Student: The target is the biotin carboxyl carrier protein of acetyl-CoA carboxylase from Breznakiellaceae.

Target sequence: MNEKQILTLVDKFSSSSIAELDLNDGTSHLILRKEIAFTSGVANPQAAPLVPGTAEGPVHLAIPVGKVETLSEGEKITSPIVATFYASASPDSPAFVSPGTKVKAGATLCILEAMKMMNHLEAEFDCEIIKTHASSGDLVEYGQALFTVKRL

Starting minibinder: GNHSSDSLRADIRRAFQLFFRFMYRVENNYNSREAQEFLREMQRIFRRRGLSSRDFREFRELLYEFLRAKRSGDEKKARKAALKIQRFFERLFQ

Folding the sequences together gives this model.
Amino acid sequence: MNEKQILTLVDKFSSSSIAELDLNDGTSHLILRKEIAFTSGVANPQAAPLVPGTAEGPVHLAIPVGKVETLSEGEKITSPIVATFYASASPDSPAFVSPGTKVKAGATLCILEAMKMMNHLEAEFDCEIIKTHASSGDLVEYGQALFTVKRL
Amino acid sequence: GNHSSDSLRADIRRAFQLFFRFMYRVENNYNSREAQEFLREMQRIFRRRGLSSRDFREFRELLYEFLRAKRSGDEKKARKAALKIQRFFERLFQ
């Protein structure tokens, strides 16, 4: 089984409700388990992937379950468009968020102005803001990181 | 008349707002049903006075270019496609 096939399988597994996949094609033996599934009442989580220091070491081969996430700094929220960034609703208002702010899904994080429109960028999941990468008035590009966040 | 230009710009603004929401959801959570629903709503807007079926076909082709790039993990190609879509809206808006 080659790398492309493994990545495709992991992607489909991650998007499914299946908690464990055990695949053996005669030359390879692949076992995938979802960590969350253990707390959902699914039986024994593992056969033997015990790797001391797995959660500690950046040298450890990241499990290829999609993107392993941004190592230990959290997830990046990026701009979906080229726009002018605003951290607050008005110059006189406090910023929507700052490092340490905890927000619920749907909360406004910033405004991205383009084509004379004020687009509210909202959190898609409950999170804590770890770092803000732009300031009001900055021009931001598509894919430019705006926030580093931690899922809650 | 003097009204048709303002109505067209309002439709283009609405279409861009939908595009903004779609692009943001693609980065966080999307599926093929959401993409199809988005395309249907975009087509509805594009059918209004002042936007042609050719414009919608161009938009659709650019969107598929972007989605193929995202699906393949080619972020450089995805970035280029996203810029083409935004420039498409800018051309229609002026």

All structures and binding effects here come from computation, not measurement.

What does I12->V + F16->Y + F20->K do to the binder?

Tutor: It is computed to be strongly unfavorable, with no reliable placement on the target. All three positions lie on helix 1. I12 only grazes the target's M115, but F16 lies against its I81, A114, M115 and M117, and F20 against six residues including I81, L112 and L121. Adding a hydroxyl and a charge to such greasy surroundings is probably costly. The start remains our reference.

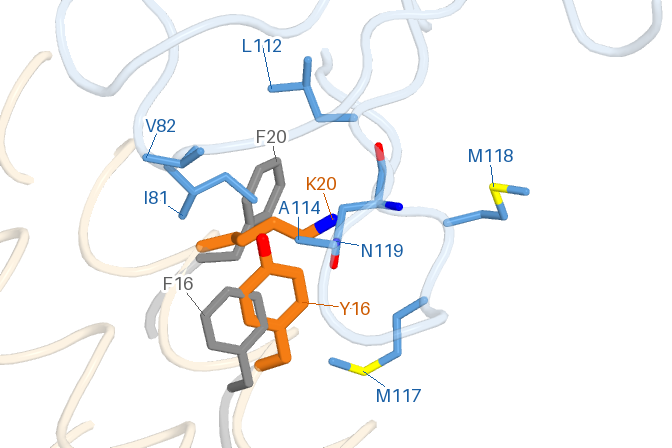
F20->K and F16->Y overlaid on the starting pose, with old side chains gray, new ones orange and target residues, including I81, L112 and M117, blue. The close-ups each come from a single predicted structure, whose polar contacts are dashed; some don't hold up in repeat predictions, and the text doesn't count them.

Student: What about M23->F + A78->K?

Tutor: That pair is computed to be unfavorable. On helix 1, F23 keeps methionine's partners, the target's P80 and Y142, while K78 on helix 4 reaches Y142 more fully than alanine. The binder shifts, perhaps to accommodate the rigid ring.

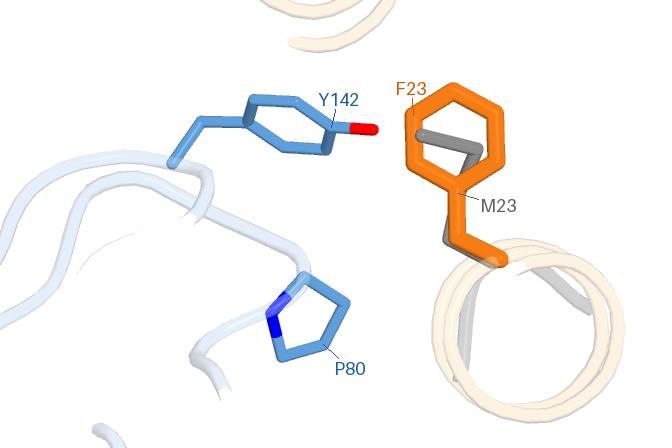
M23->F beside the target's P80 and Y142.

Student: And F16->Y + F19->Y + F66->L?

Tutor: This mutant is computed to be unfavorable. Y19 on helix 1 gains a hold on the target's I81, but Y16 loses M117, and L66 on helix 3 hardly reaches Y142. As the binder moves, its F20 leaves the target's L112, H120 and L121, which may outweigh the new contacts.

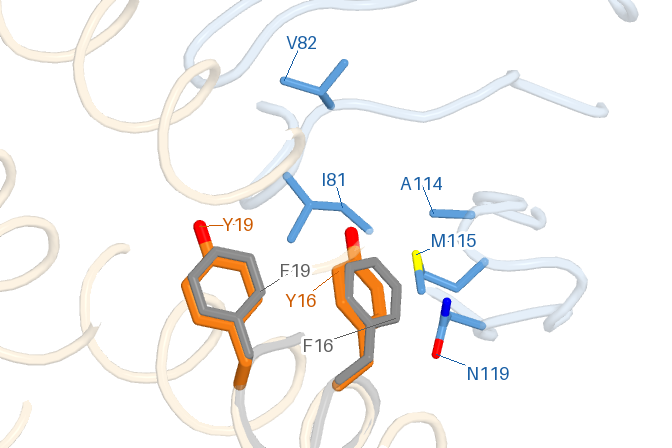
F16->Y and F19->Y near the target's I81, A114 and M115, with the old binder overlaid on the new pose.

Student: How does S32->E + E75->R fare?

Tutor: It is computed to be favorable and becomes the reference. Neither position, on helices 2 and 4 respectively, touches the target consistently before or after. The binder repositions and its R79 forms a salt bridge with the target's E141, so the benefit may be indirect.

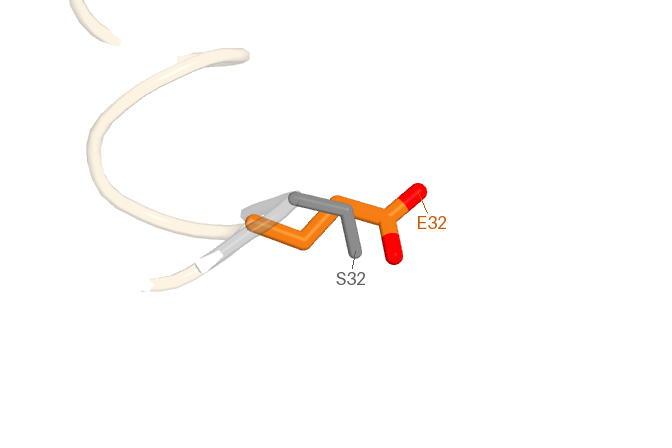
S32->E, with the old binder overlaid on the new pose and no target residue near enough to draw.

Student: What happens with R13->K + F89->Y?

Tutor: The effect is computed to be strongly unfavorable. K13 on helix 1 still meets the target's M117, and Y89 on helix 4 still meets M115. However, the binder shifts, and its Q17 and F93 lose those same methionines, respectively. Even conservative mutations can apparently unsettle their neighbors.

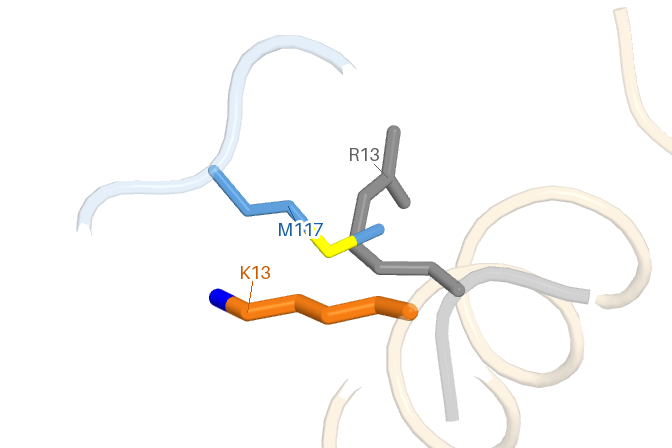
R13->K by the target's M117, with the old binder overlaid on the new pose.

Student: And F16->I + R75->V?

Tutor: Together they are computed to be unfavorable. Isoleucine retains the target's M115 and M117 but loses I81 and A114, and position 75 still has no steady partner. Despite new contacts elsewhere, a smaller, branched side chain seems a poor substitute for the ring.

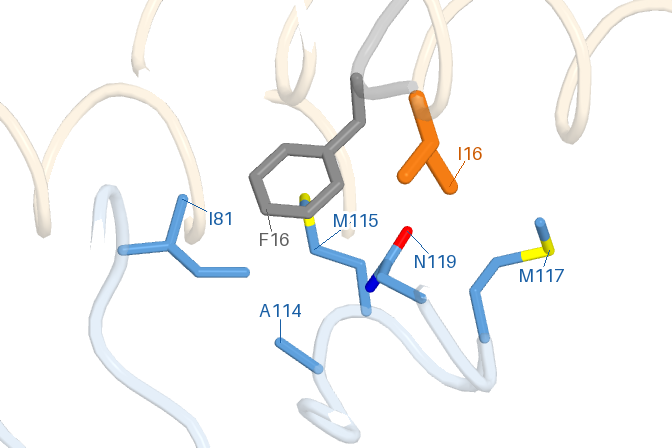
F16->I among the target's I81, A114, M115 and M117.

Student: What about M23->F + E90->W?

Tutor: This is computed to be strongly unfavorable. F23 keeps the target's P80 and Y142, and W90 on helix 4 keeps M115. Added bulk may drive the accompanying shift, but the contacts don't explain so large a loss.

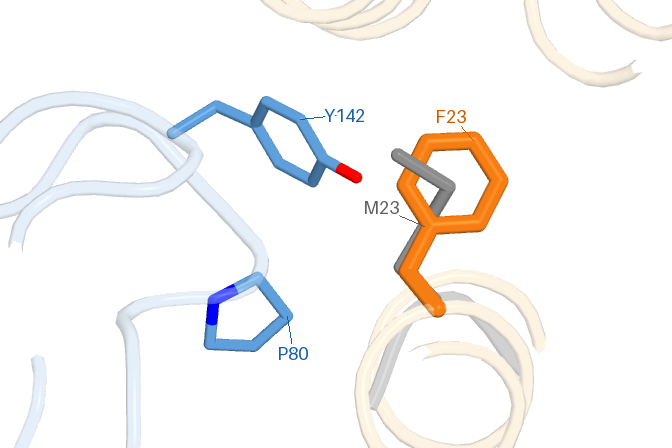
M23->F next to the target's P80 and Y142.

Student: How about Y24->Q + A82->V + L83->R?

Tutor: That combination is computed to be favorable, giving a new reference. On helix 4, R83 forms a salt bridge with the target's E141, replacing the one from the binder's R79, and the binder's V82 offers more nonpolar surface to Y142. On helix 1, Q24 keeps the target's P80 and L121 but gives up tyrosine's other contacts, including a hydrogen bond to the E122 backbone. No single mutation can take the credit.

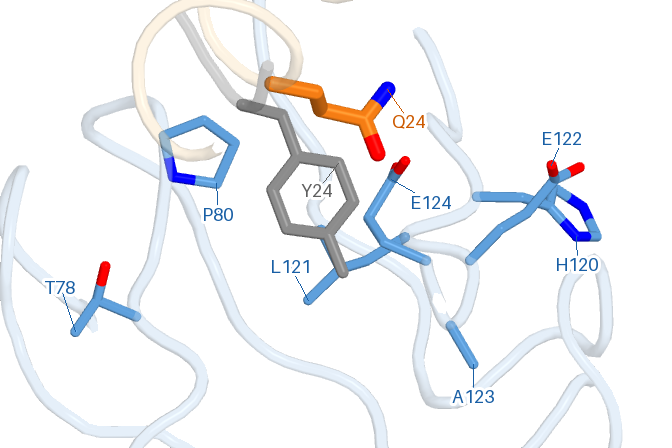
Y24->Q near the target's P80, L121, E122 and E124.

Student: What does Q17->L + F93->I do?

Tutor: It is computed to be roughly neutral, so the reference stays. L17 on helix 1 still touches the target's M117, and I93 on helix 4 still touches M115. Both aliphatic side chains plausibly suit a methionine partner.

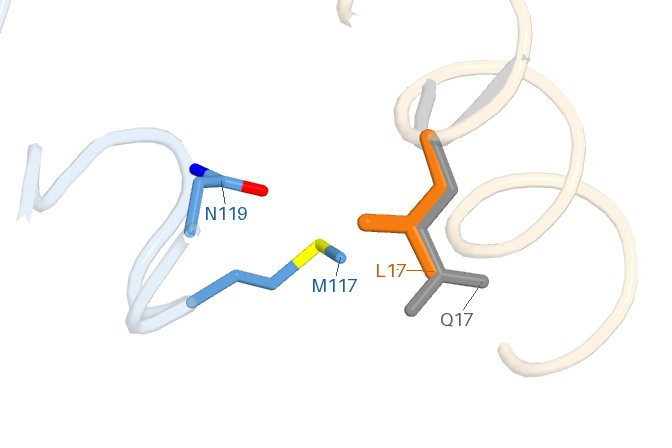
Q17->L near the target's M117 and N119, with the old binder overlaid on the new pose.

Student: And F20->M + R79->E + V82->F?

Tutor: These are computed to be strongly unfavorable, leaving no dependable pose. Methionine may fill F20's broad site poorly, E79 puts a negative charge where arginine lay against the target's E141, and F82 may crowd its Y142. Any of these could contribute.

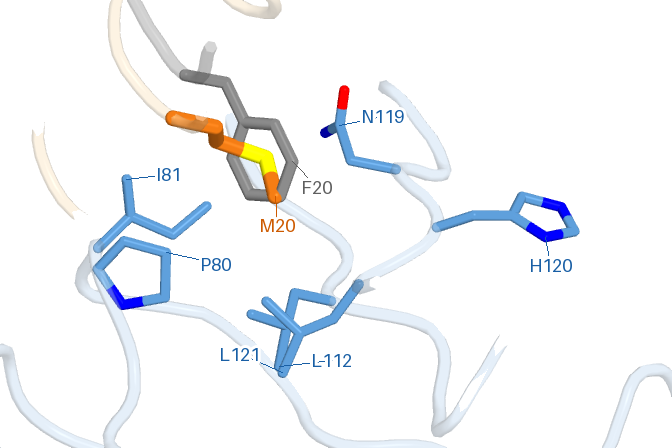
F20->M among the target's P80, I81, L112 and L121.

Student: What about I12->H + F89->W + E90->Q?

Tutor: The result is computed to be essentially neutral, and we keep the reference. H12 loses a marginal contact with the target's M115, while W89 and Q90 both stay against it. That methionine seems to accept a larger ring and an uncharged neighbor.

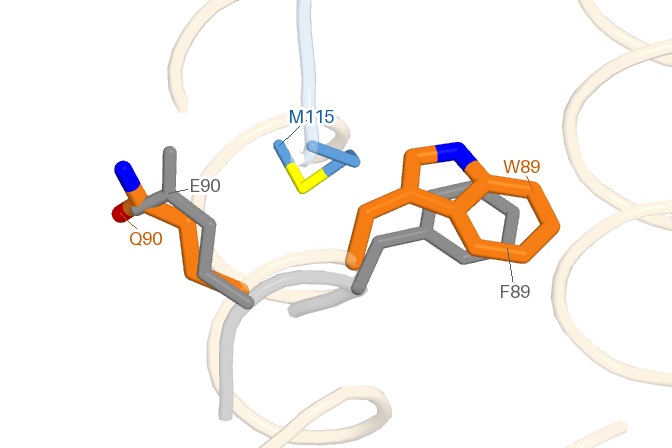
F89->W and E90->Q around the target's M115.

Student: How does R13->W + F19->M + R83->I turn out?

Tutor: It is computed to be strongly unfavorable. W13 still meets the target's M117, M19 loses a faint contact with I81, and I83 cannot pair with E141. Losing that salt bridge is a plausible cost, though losing the binder's R13 may matter too.

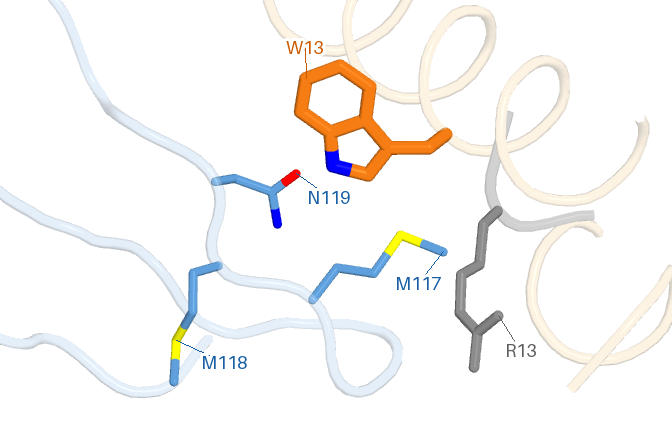
R13->W near the target's M117, M118 and N119.

Student: And R13->H + F19->L + F66->Q?

Tutor: This set is computed to be strongly unfavorable as well. H13 keeps the target's M117, L19 has no steady partner, and Q66 swaps ring packing against Y142 for a hydrogen bond. Every replacement of the binder's R13 has accompanied a large loss, suggesting arginine matters, although it never changes alone.

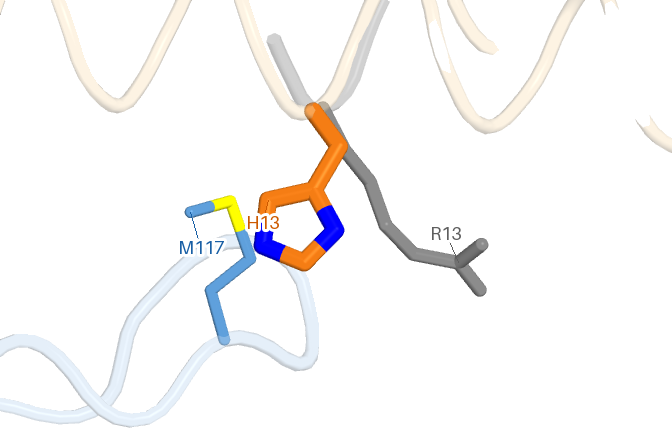
R13->H beside the target's M117.

Student: What comes of N28->D + R79->Y + F89->H?

Tutor: The change is computed to be unfavorable. D28 on helix 1 loses contact with the target's E124, possibly through charge repulsion. Y79 moves from the target's E141 to Y142, and H89 offers M115 a smaller, more polar ring.

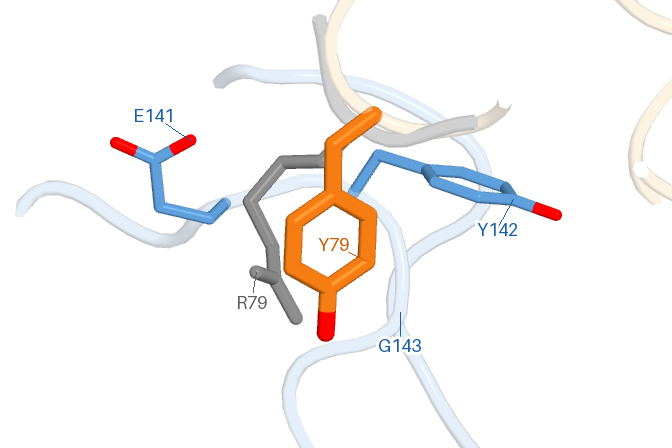
R79->Y near the target's E141 and Y142.

Student: What about M23->S + N28->A + F66->R?

Tutor: That mutant is computed to be strongly unfavorable. A28 still touches the target's E124, but S23 keeps only P80, and R66 just brushes P80 and Y142. The target's tyrosine thus loses two hydrophobic partners, which added contact from the binder's E27 apparently cannot replace.

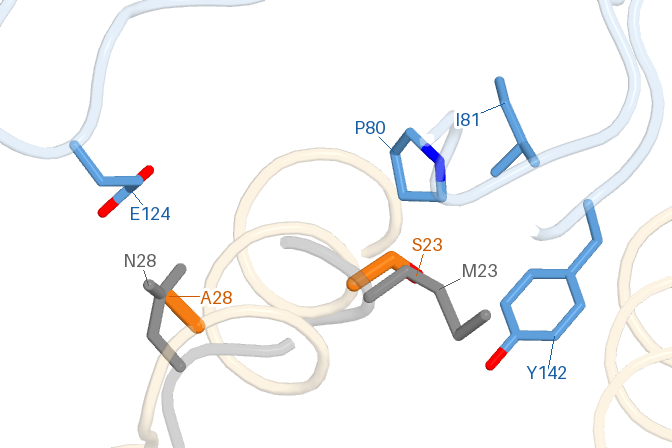
M23->S and N28->A near the target's P80, E124 and Y142.

Student: And F20->W + R83->E + F89->Y?

Tutor: They are computed to be unfavorable. W20 retains most of phenylalanine's partners, losing the target's H120, and Y89 stays on M115. E83 replaces the salt bridge with a like charge near the target's E141, a likely penalty.

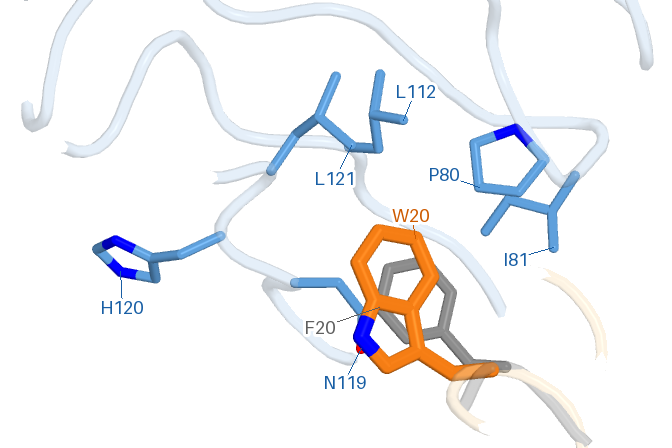
F20->W among the target's P80, I81, L112 and L121, with the old binder overlaid on the new pose.

Student: What does Q17->F + F66->V do?

Tutor: The pair is computed to be strongly unfavorable. F17 no longer holds the target's M117, and V66 loses Y142, probably because valine is too short. Hydrophobicity without the right shape seems insufficient.

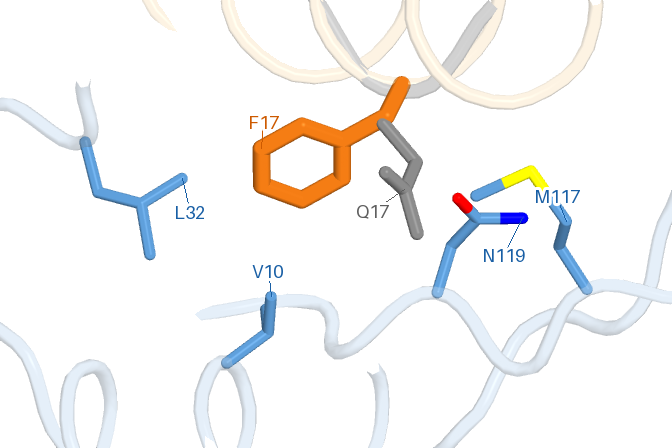
Q17->F near the target's M117 and N119, with the old binder overlaid on the new pose.

Student: Which design comes out best overall?

Tutor: The one carrying S32->E + E75->R and Y24->Q + A82->V + L83->R. It is computed to be far more favorable than the start, with a confidently predicted interface.

Final sequence: GNHSSDSLRADIRRAFQLFFRFMQRVENNYNEREAQEFLREMQRIFRRRGLSSRDFREFRELLYEFLRAKRSGDRKKARKAVRKIQRFFERLFQ

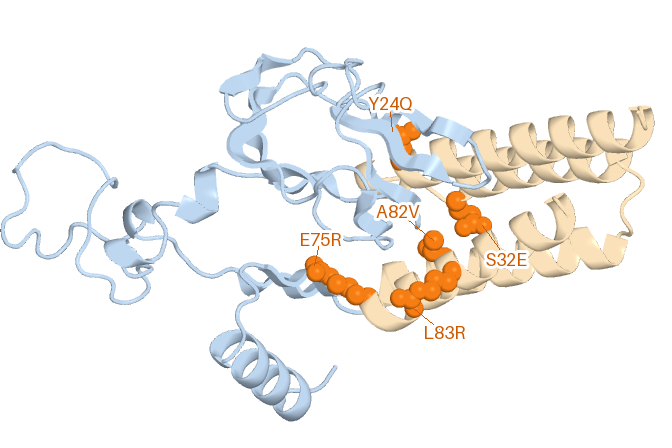
The final complex, with the target pale blue, the binder pale orange and side chains that differ from the start as orange spheres.

Student: So what does this target want from a binder?

Tutor: The predictions favor phenylalanines at binder positions 16 and 20, covering the nonpolar surface around the target's I81, L112, A114 and L121. They favor the binder's M23, F66 and V82 around the target's Y142, with E27 hydrogen-bonding to it, and the binder's Q86 bonding to the backbone of the target's V82. Arginine is preferred at binder position 13, beside the target's M117, and at 79 and 83, beside its E141. The binder's positions 89, 90 and 93, around the target's M115, appear more tolerant, though not of everything.

They argue against acidic side chains facing the target's E141 or E124, against changing the rings at binder positions 16, 20 and 66, and against either a ring or a small polar residue at 23. Because every mutant combines mutations, each of these preferences is an inference.